Interviewer: The target is UPF0102 protein DRI98_07535: MNHCDIGRNAEQLAVGFLRARGYHIWRTNWRWGKKELDIVATFGGLLIVVEVKSMVGNRVNHPSEVVDQRKQRHIVRAAEGFIRVFNSHRPTRFDVIAVIYHAGRIEIEHIENAFRPEVE

The starting nanobody is: EVQLVESGGGLVQPGGSLRLSCAASGRTSSIYLIGWFRQAPGQEREFVALIYWRDGGTDYSDSAKGRFTISRDNAKNTVYLQMNSLKPEDTGVYFCAAFVDDDDDYDYWGQGTQVTVSS

Predicted complex (target, then binder):
Amino acid sequence: MNHCDIGRNAEQLAVGFLRARGYHIWRTNWRWGKKELDIVATFGGLLIVVEVKSMVGNRVNHPSEVVDQRKQRHIVRAAEGFIRVFNSHRPTRFDVIAVIYHAGRIEIEHIENAFRPEVE
Amino acid sequence: EVQLVESGGGLVQPGGSLRLSCAASGRTSSIYLIGWFRQAPGQEREFVALIYWRDGGTDYSDSAKGRFTISRDNAKNTVYLQMNSLKPEDTGVYFCAAFVDDDDDYDYWGQGTQVTVSS
């Protein structure tokens, strides 16, 4: 399985993981200029923006290992675009799903509230 | 700044078709997508369809998918919404909006065109 196949597989697994837990998937791979949101979902009155990362053999110890500050700003900017286009009134939460490939198994780690936008 | 003018609305019978046009002018190079939205009396404005300005990628609301088609004339700064199999619940004022991706993050809206689907 090459990196492109691993990435697409990881997003599909993340969507399935969220659906199984009662999330409603609104959009996947939603574009805002040169920026992209992997998954946009709703849950419990919230808009949930999920960044999906795939990795081999390592666990996520901190969200910054997956989404650095530049990427965080990128995601927040694209989410603002989504909110304007779709007229969302929901409070927004930013999550990370790490899909970790091990020999013989796949581990999914969901980090809720992985980062917050700067409010100033 | 971007100016948008909608046209093509009207009165049509259920099952009929209309083609709406959205003519863009001004700083159109800053547009990254154009969307169609509609608003019935007493309702919030709702998304119908969008098209990305440069590559022509599209997205649709659940109510529009399979019945409506958004397109762009590459030689013109005009976006179209072809509406087929129209239903009374499609009645409303249809707006186009241009969304720009620059430091100011402005969105620009047209005046709207009325679509009425009635026997």

All structures and effects on binding here are computed predictions, presumably reasonable but not measured.

The first step is Asp59Gly, in the binder's CDR2. Asp59 lies against target Arg27 and forms a salt bridge with it. I claim the variant is a better binder. Agree or disagree?

Designer: Disagree; it is predicted to bind far worse, and no reliable binding pose emerges. Glycine has no side chain to reach target Arg27, which probably matters. The starting sequence remains the working design.

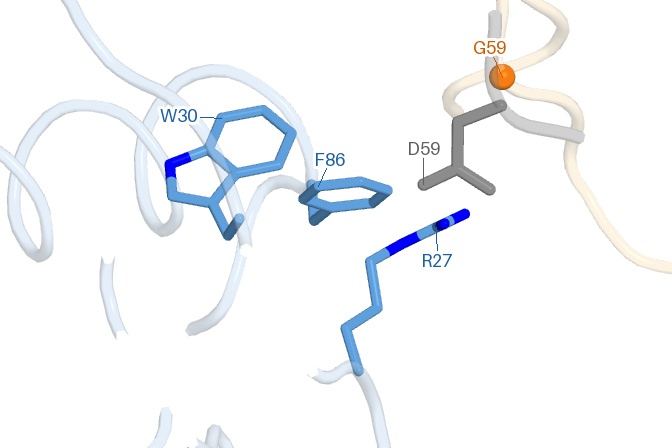
Asp59Gly near target Arg27, Trp30 and Phe86; close-ups show the old side chain in gray, the new in orange and target residues in blue. Each close-up shows one of several predicted models, with close polar atoms joined by dashes; the discussion ignores those that don't recur across predictions.

Interviewer: In CDR3, the backbone of Asp102 hydrogen-bonds to target Arg77. Can Asp102Arg be regarded as beneficial?

Designer: No, it is predicted to be inconsequential, and is not kept. The arginine finds no lasting partner. Binder Asp105 loses its salt bridge to target Arg77 but also escapes the like charge of target Glu80, so the effects may cancel.

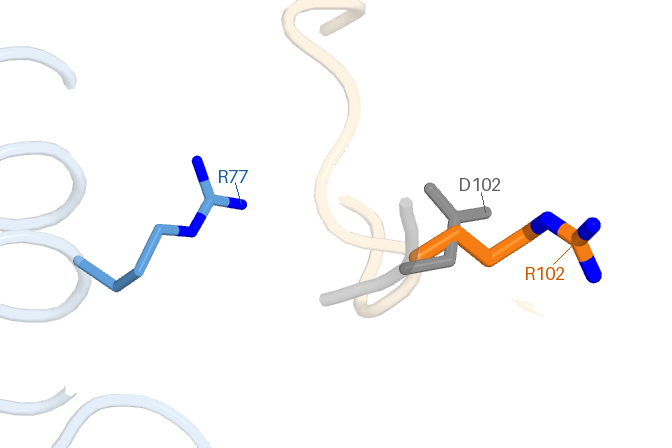
Asp102Arg beside target Arg77.

Interviewer: Next come Leu33Val, Tyr52Met and Phe99Asp, one in each CDR. Leu33 grazes target Trp32, Tyr52 rests on target Arg31 and hydrogen-bonds to its backbone, and Phe99 sits against target Trp32, Arg84 and Val85. Which way does affinity shift?

Designer: Downward; predicted affinity drops sharply, and the binder cannot be placed with confidence. A charge replacing Phe99 on a largely nonpolar patch is a plausible cause, but the three effects cannot be separated.

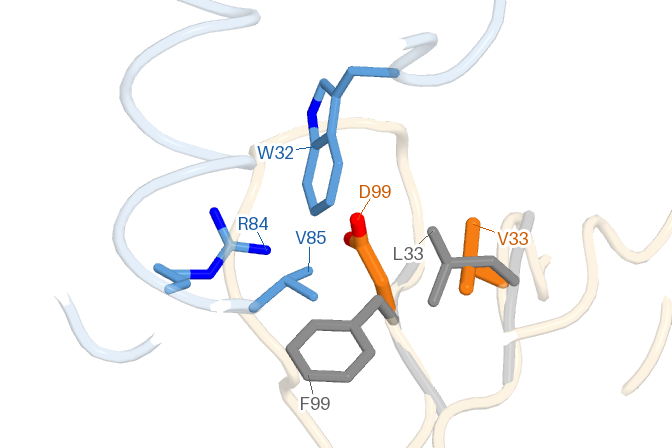
Phe99Asp and Leu33Val overlaid on the working design's pose, with target Trp32, Arg84 and Val85.

Interviewer: Take Tyr32Leu in CDR1 with Arg54Ser and Asp59Trp in CDR2. Binder Tyr32 lies against target Trp32 and Gly33, Arg54 has no consistent contact, and Asp59 pairs with target Arg27. Suppose I claim this variant binds better.

Designer: I agree; it is predicted to bind better and becomes the working design. Leu32 covers the same target residues, Ser54 stays free, and Trp59 rests on target Arg27, as aromatic rings often do with arginine. Binder Leu33 and Leu50 gain packing against target Trp30, while binder Tyr60 loses its backbone bond to target Arg27 and Phe99 leaves target Arg84. The added nonpolar contact may help, though no single mutation can take the credit.

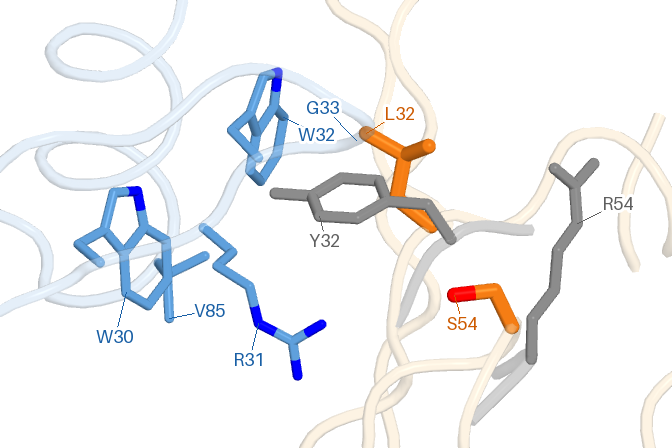
Tyr32Leu and Arg54Ser with target Trp30, Arg31, Trp32, Gly33 and Val85.

Interviewer: Binder Tyr52 still leans on target Arg31 and bonds to its backbone. Can Tyr52His be regarded as beneficial here?

Designer: No, it is predicted to be strongly detrimental. Histidine keeps the packing against target Arg31 but not the hydrogen bond. That bond may matter in this particular design, though the contacts alone do not establish it.

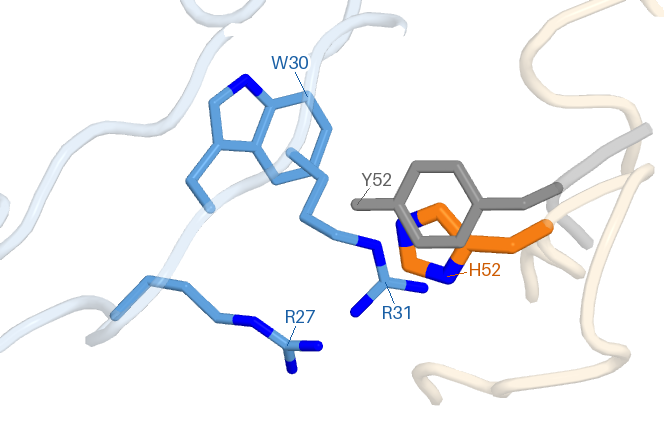
Tyr52His with target Arg27, Trp30 and Arg31.

Interviewer: Binder Leu32 covers target Trp32 and Gly33. Predict the direction in which Leu32Asn shifts affinity.

Designer: Downward; modelled affinity falls a long way. Asn32 still meets target Trp32 and adds a hydrogen bond to the backbone of target Arg31, but leaves Gly33. Binder Leu50 shifts from target Trp30 to Phe86, which binder Trp59 also reaches. A small polar amide probably covers the tryptophan ring less well than leucine.

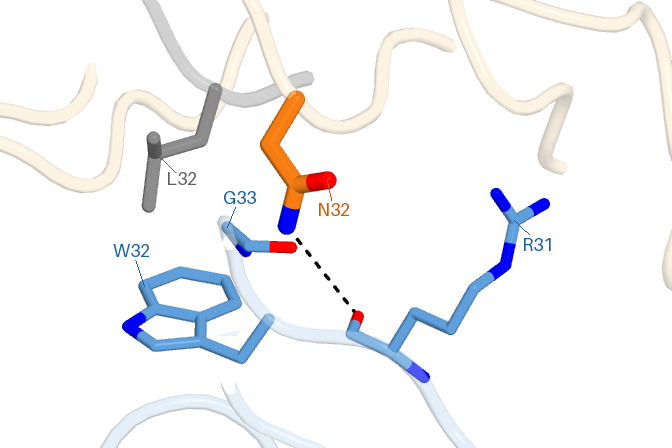
Leu32Asn with target Arg31, Trp32 and Gly33.

Interviewer: Binder Phe99 now contacts target Trp32 and Val85. My claim is that Phe99Ser makes a better binder. Agree or disagree?

Designer: Disagree; it is expected to bind far worse, with no convincing pose. This mutation comes alone, so it points to Phe99 itself. Serine is presumably too small and polar to fill the space between those hydrophobic target residues.

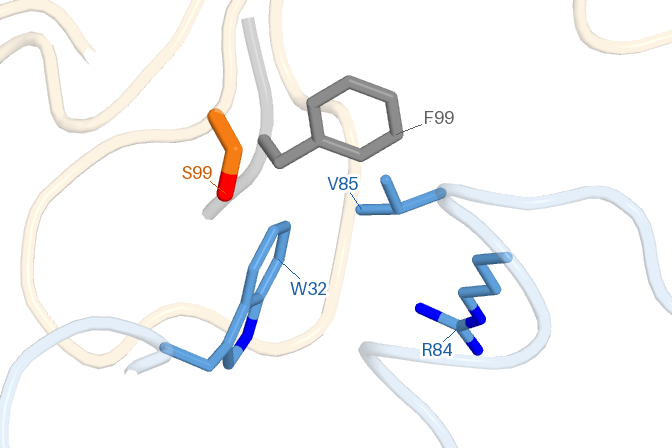
Phe99Ser with target Trp32, Arg84 and Val85.

Interviewer: What about Phe99Val with Asp101Tyr? Phe99 has those same contacts, while CDR3's Asp101 lies against target Trp32 and Arg77 and forms salt bridges with target Lys35 and Arg77. Is the pair beneficial?

Designer: No, it is predicted to be highly detrimental, and the binder's placement becomes uncertain. Shrinking the hydrophobic side chain and removing the neighboring negative charge could both contribute.

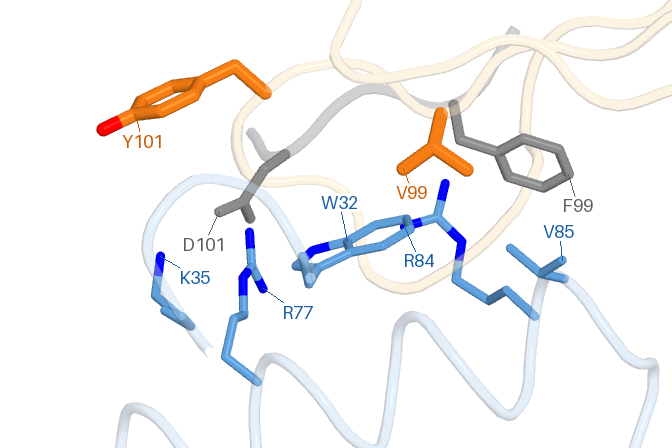
Asp101Tyr and Phe99Val overlaid on the working design's pose, with target Trp32, Lys35, Arg77, Arg84 and Val85.

Interviewer: Now Leu50Ile and Tyr106Val. In CDR2, Leu50 touches target Trp30; in CDR3, the backbone of Tyr106 hydrogen-bonds to target Arg84. Where does affinity go?

Designer: Downward; it is predicted to drop. Ile50 still touches target Trp30, and framework Glu44 gains a hydrogen bond to target His89, but Val106 and binder Asp105 both lack their backbone bonds to target Arg84. That stretch of CDR3 may sit less well, though either mutation could be responsible.

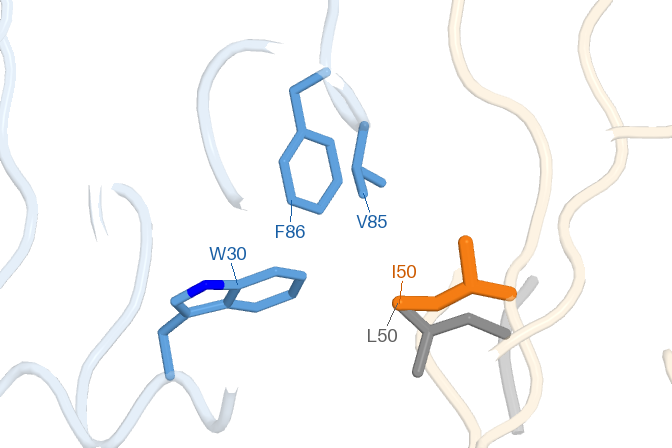
Leu50Ile with target Trp30, Val85 and Phe86.

Interviewer: Leu32Trp replaces the binder leucine lying over target Trp32 and Gly33. I claim it binds better. Do you agree?

Designer: I disagree; predicted binding is worse. The new tryptophan reaches both target residues, but binder Leu33 loses its packing against target Trp30. The larger ring may displace its neighbor without gaining anything.

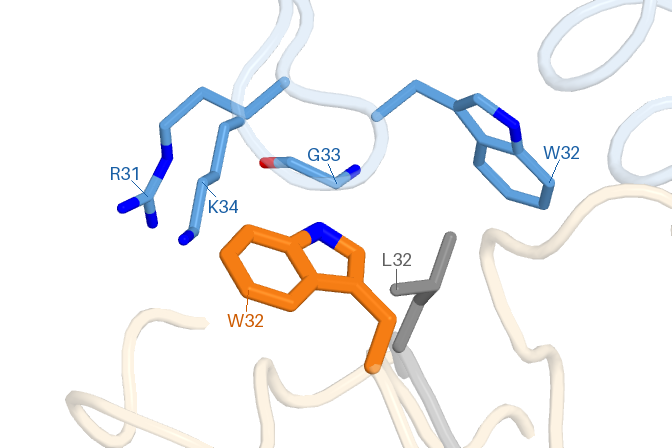
Binder Leu32Trp with target Arg31, Trp32, Gly33 and Lys34.

Interviewer: Consider Leu32Tyr, Asp101Tyr and Asp103Tyr. Leu32 covers target Trp32 and Gly33, Asp101 pairs with target Lys35 and Arg77, and Asp103 in CDR3 has no regular partner. Can these be regarded as beneficial?

Designer: No, they are computed to be detrimental. Tyr32 keeps the packing and bonds to the backbone of target Gly33. Tyr101 lies against target Trp32, Gly33 and Arg77, and Tyr103 only brushes that arginine. These contacts may not repay the loss of Asp101's salt bridges and of binder Leu33's contact with target Trp30.

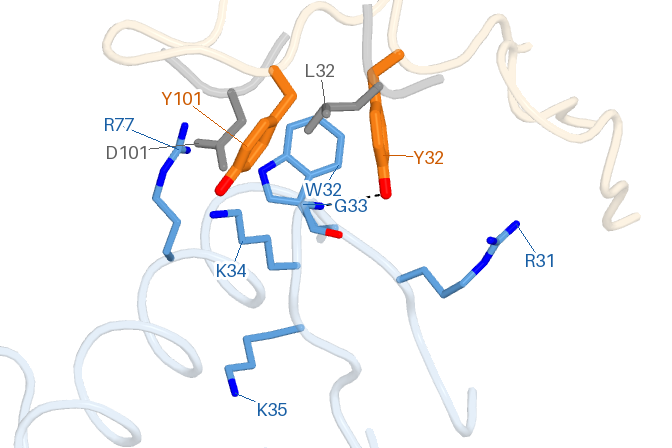
Asp101Tyr and Leu32Tyr with target Trp32, Gly33, Lys35 and Arg77.

Interviewer: In CDR3, Asp105 forms salt bridges with target Arg77 and Arg84, bonds to the latter through its backbone, and sits near target Glu80. Predict how Asp105Gly shifts affinity.

Designer: In neither direction; predicted affinity is about unchanged, so Asp105 stays. Glycine retains the backbone bond, and binder Asp103 picks up a salt bridge to target Arg77. That replacement, with less repulsion from target Glu80, may offset the losses.

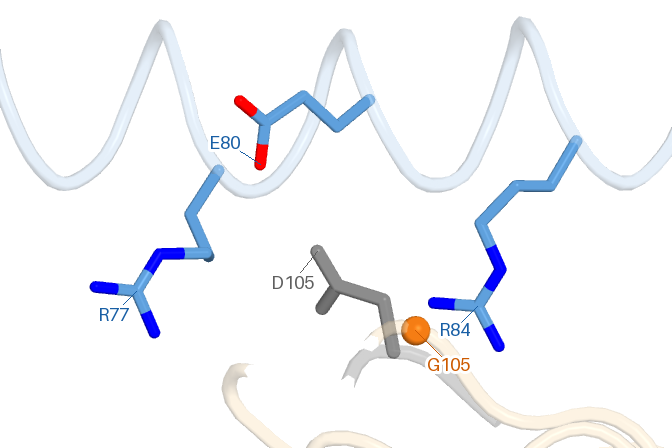
Asp105Gly with target Arg77, Glu80 and Arg84.

Interviewer: Trp59Asp comes with Val100Phe. Trp59 rests on target Arg27, and CDR3's Val100 just grazes target Trp32 and Arg84. I claim this is a better binder. Agree or disagree?

Designer: Agree, it is predicted to bind better, and both mutations enter the working design. Asp59 restores the salt bridge to target Arg27 and hydrogen-bonds to target Trp30, while Phe100 makes only the same light contacts. In the framework, Glu44 bonds to target Asn87 and His89, and Phe47 meets target Val85. Binder Leu32 leaves target Gly33, and Leu33 and Leu50 leave target Trp30. The polar gains may outweigh that lost packing, but neither mutation is isolated.

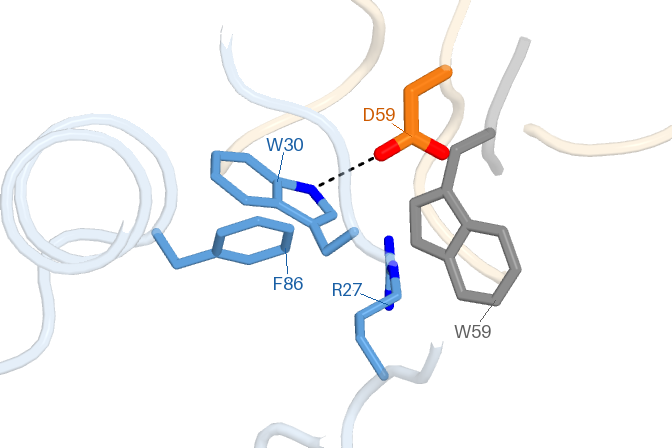
Trp59Asp with target Arg27, Trp30 and Phe86.

Interviewer: Next are Leu32Gln, Leu50Ala and Tyr52Leu. Leu32 contacts target Trp32, and Leu50 skims target Val85. Tyr52 now lies along target Arg31, Trp32 and Gly33, bonding to the backbones of Arg31 and Gly33. Is this set beneficial?

Designer: No, the prediction is strongly detrimental, without a dependable pose. Losing nonpolar surface and hydrogen bonds together probably loosens the hold around target Trp32, though each mutation's share is unknown.

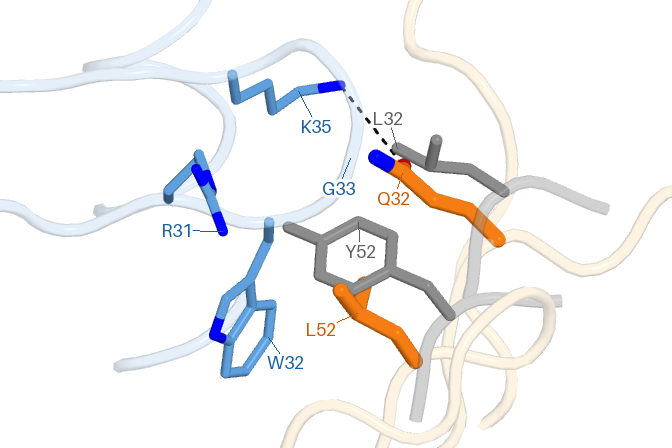
Tyr52Leu and Leu32Gln with target Arg31, Trp32, Gly33 and Lys35.

Interviewer: Asp107 in CDR3 forms a salt bridge with target Arg84. Which way does Asp107Tyr move affinity?

Designer: Downward; affinity is expected to drop. Tyrosine makes only glancing contact with target Arg84, and binder Asp103 moves away from target Glu80. The salt bridge is gone, but the cost may instead come from accommodating a bulky ring.

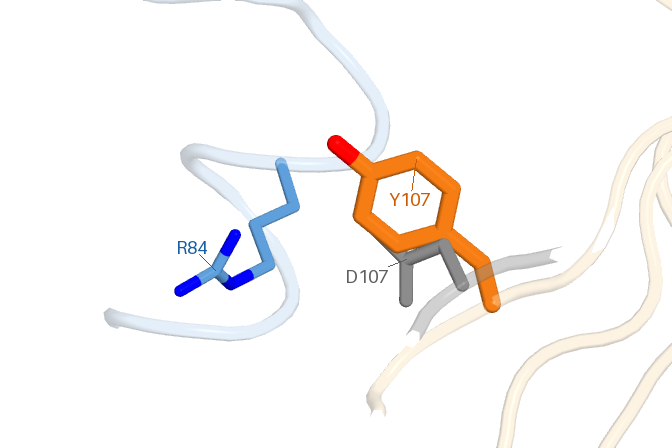
Asp107Tyr beside target Arg84.

Interviewer: Take Tyr52Phe, Phe99Ser and Asp101Arg. Tyr52 spans target Arg31 to Gly33, and Phe99 contacts target Trp32, Arg84 and Val85. Asp101 hydrogen-bonds to target Trp32 and pairs with target Lys35. Would you agree that this variant binds better?

Designer: No; it is predicted to bind far worse, and no trustworthy pose appears. Phe99Ser is already damaging alone in an earlier design and might suffice. Removing Tyr52's hydroxyl and putting a positive charge near target Lys35 could add to it.

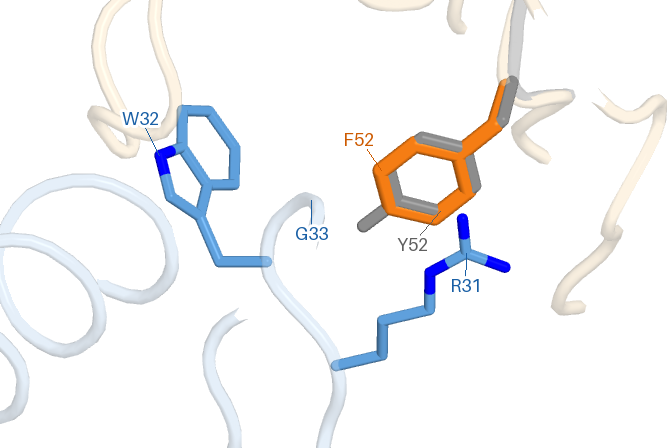
Tyr52Phe overlaid on the working design's pose, with target Arg31, Trp32 and Gly33.

Interviewer: Back to binder Asp107 and its salt bridge with target Arg84. Can Asp107Pro be regarded as beneficial?

Designer: No, it is predicted to be inconsequential, and Asp107 stays. Proline has no persistent target contact, binder Asp101 loses its hydrogen bond to target Trp32, and binder Asp103 again leaves target Glu80. The salt bridge seems dispensable, which suggests that tyrosine's penalty comes from its own side chain.

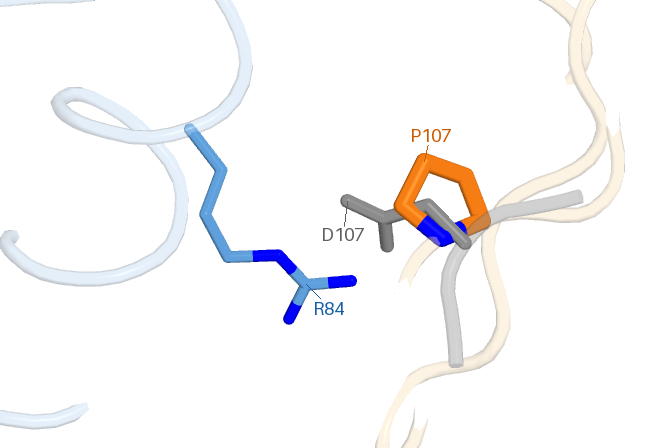
Asp107Pro beside target Arg84.

Interviewer: Now Tyr52His on the current working design, where Tyr52 lies along target Arg31 to Gly33 and bonds to the backbone there. Predict the direction.

Designer: Upward; predicted affinity rises, and the mutation is kept. His52 retains only the packing against target Arg31, but binder Leu32 regains target Gly33, and Asp59 settles against target Arg27. The smaller ring may let these neighbors fit more closely. The same mutation is strongly unfavorable alongside Trp59 and Val100, so its effect appears to depend on one or both of those positions.

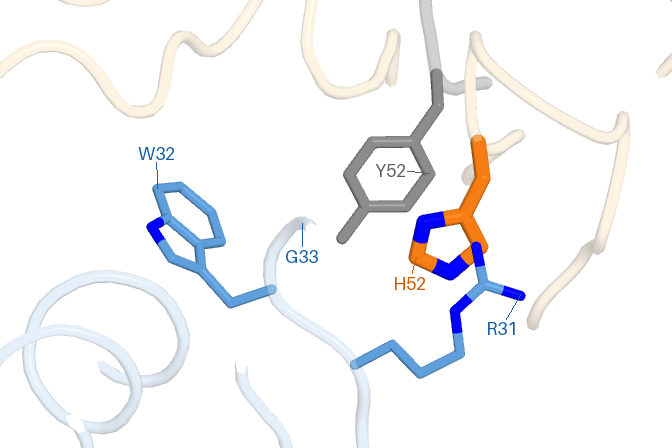
Tyr52His with target Arg31, Trp32 and Gly33.

Interviewer: Which design is best overall?

Designer: The one carrying Tyr32Leu, Tyr52His, Arg54Ser and Val100Phe, with position 59 back to aspartate. It has a confidently modelled interface and is predicted to bind far better than the start: EVQLVESGGGLVQPGGSLRLSCAASGRTSSILLIGWFRQAPGQEREFVALIHWSDGGTDYSDSAKGRFTISRDNAKNTVYLQMNSLKPEDTGVYFCAAFFDDDDDYDYWGQGTQVTVSS

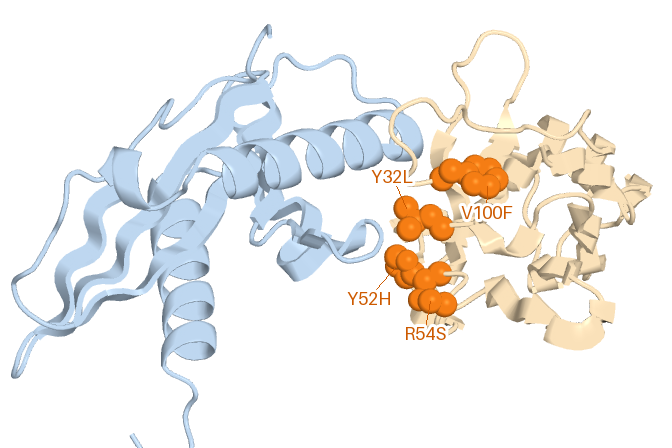
The final complex, with the target pale blue, the binder pale orange and side chains that differ from the start as orange spheres.

Interviewer: What does this target want from a binder?

Designer: The predictions favor a hydrophobic center. Binder Phe99 sits against target Trp32, Arg84 and Val85, and framework Phe37 and Phe47 cover target Val85 and Phe86, although those two are never varied. At binder position 32, medium-sized, nonpolar leucine fares better than asparagine or tryptophan.

Around that center, they favor acidic side chains facing the target's positive charges: Asp59 at target Arg27, Asp55 at target Arg31 and Asp101 at target Lys35. Position 59 also accommodates tryptophan, which still reaches the arginine. Position 52 suits a ring against target Arg31, with histidine preferred alongside Asp59 and Phe100, and tyrosine alongside Trp59 and Val100. The acids at binder positions 102, 105 and 107 are individually replaceable.

The predictions argue against glycine at 59, a small polar residue at 99 and tyrosine at 107. Every combination that removes Asp101 also fares worse, though none isolates that loss.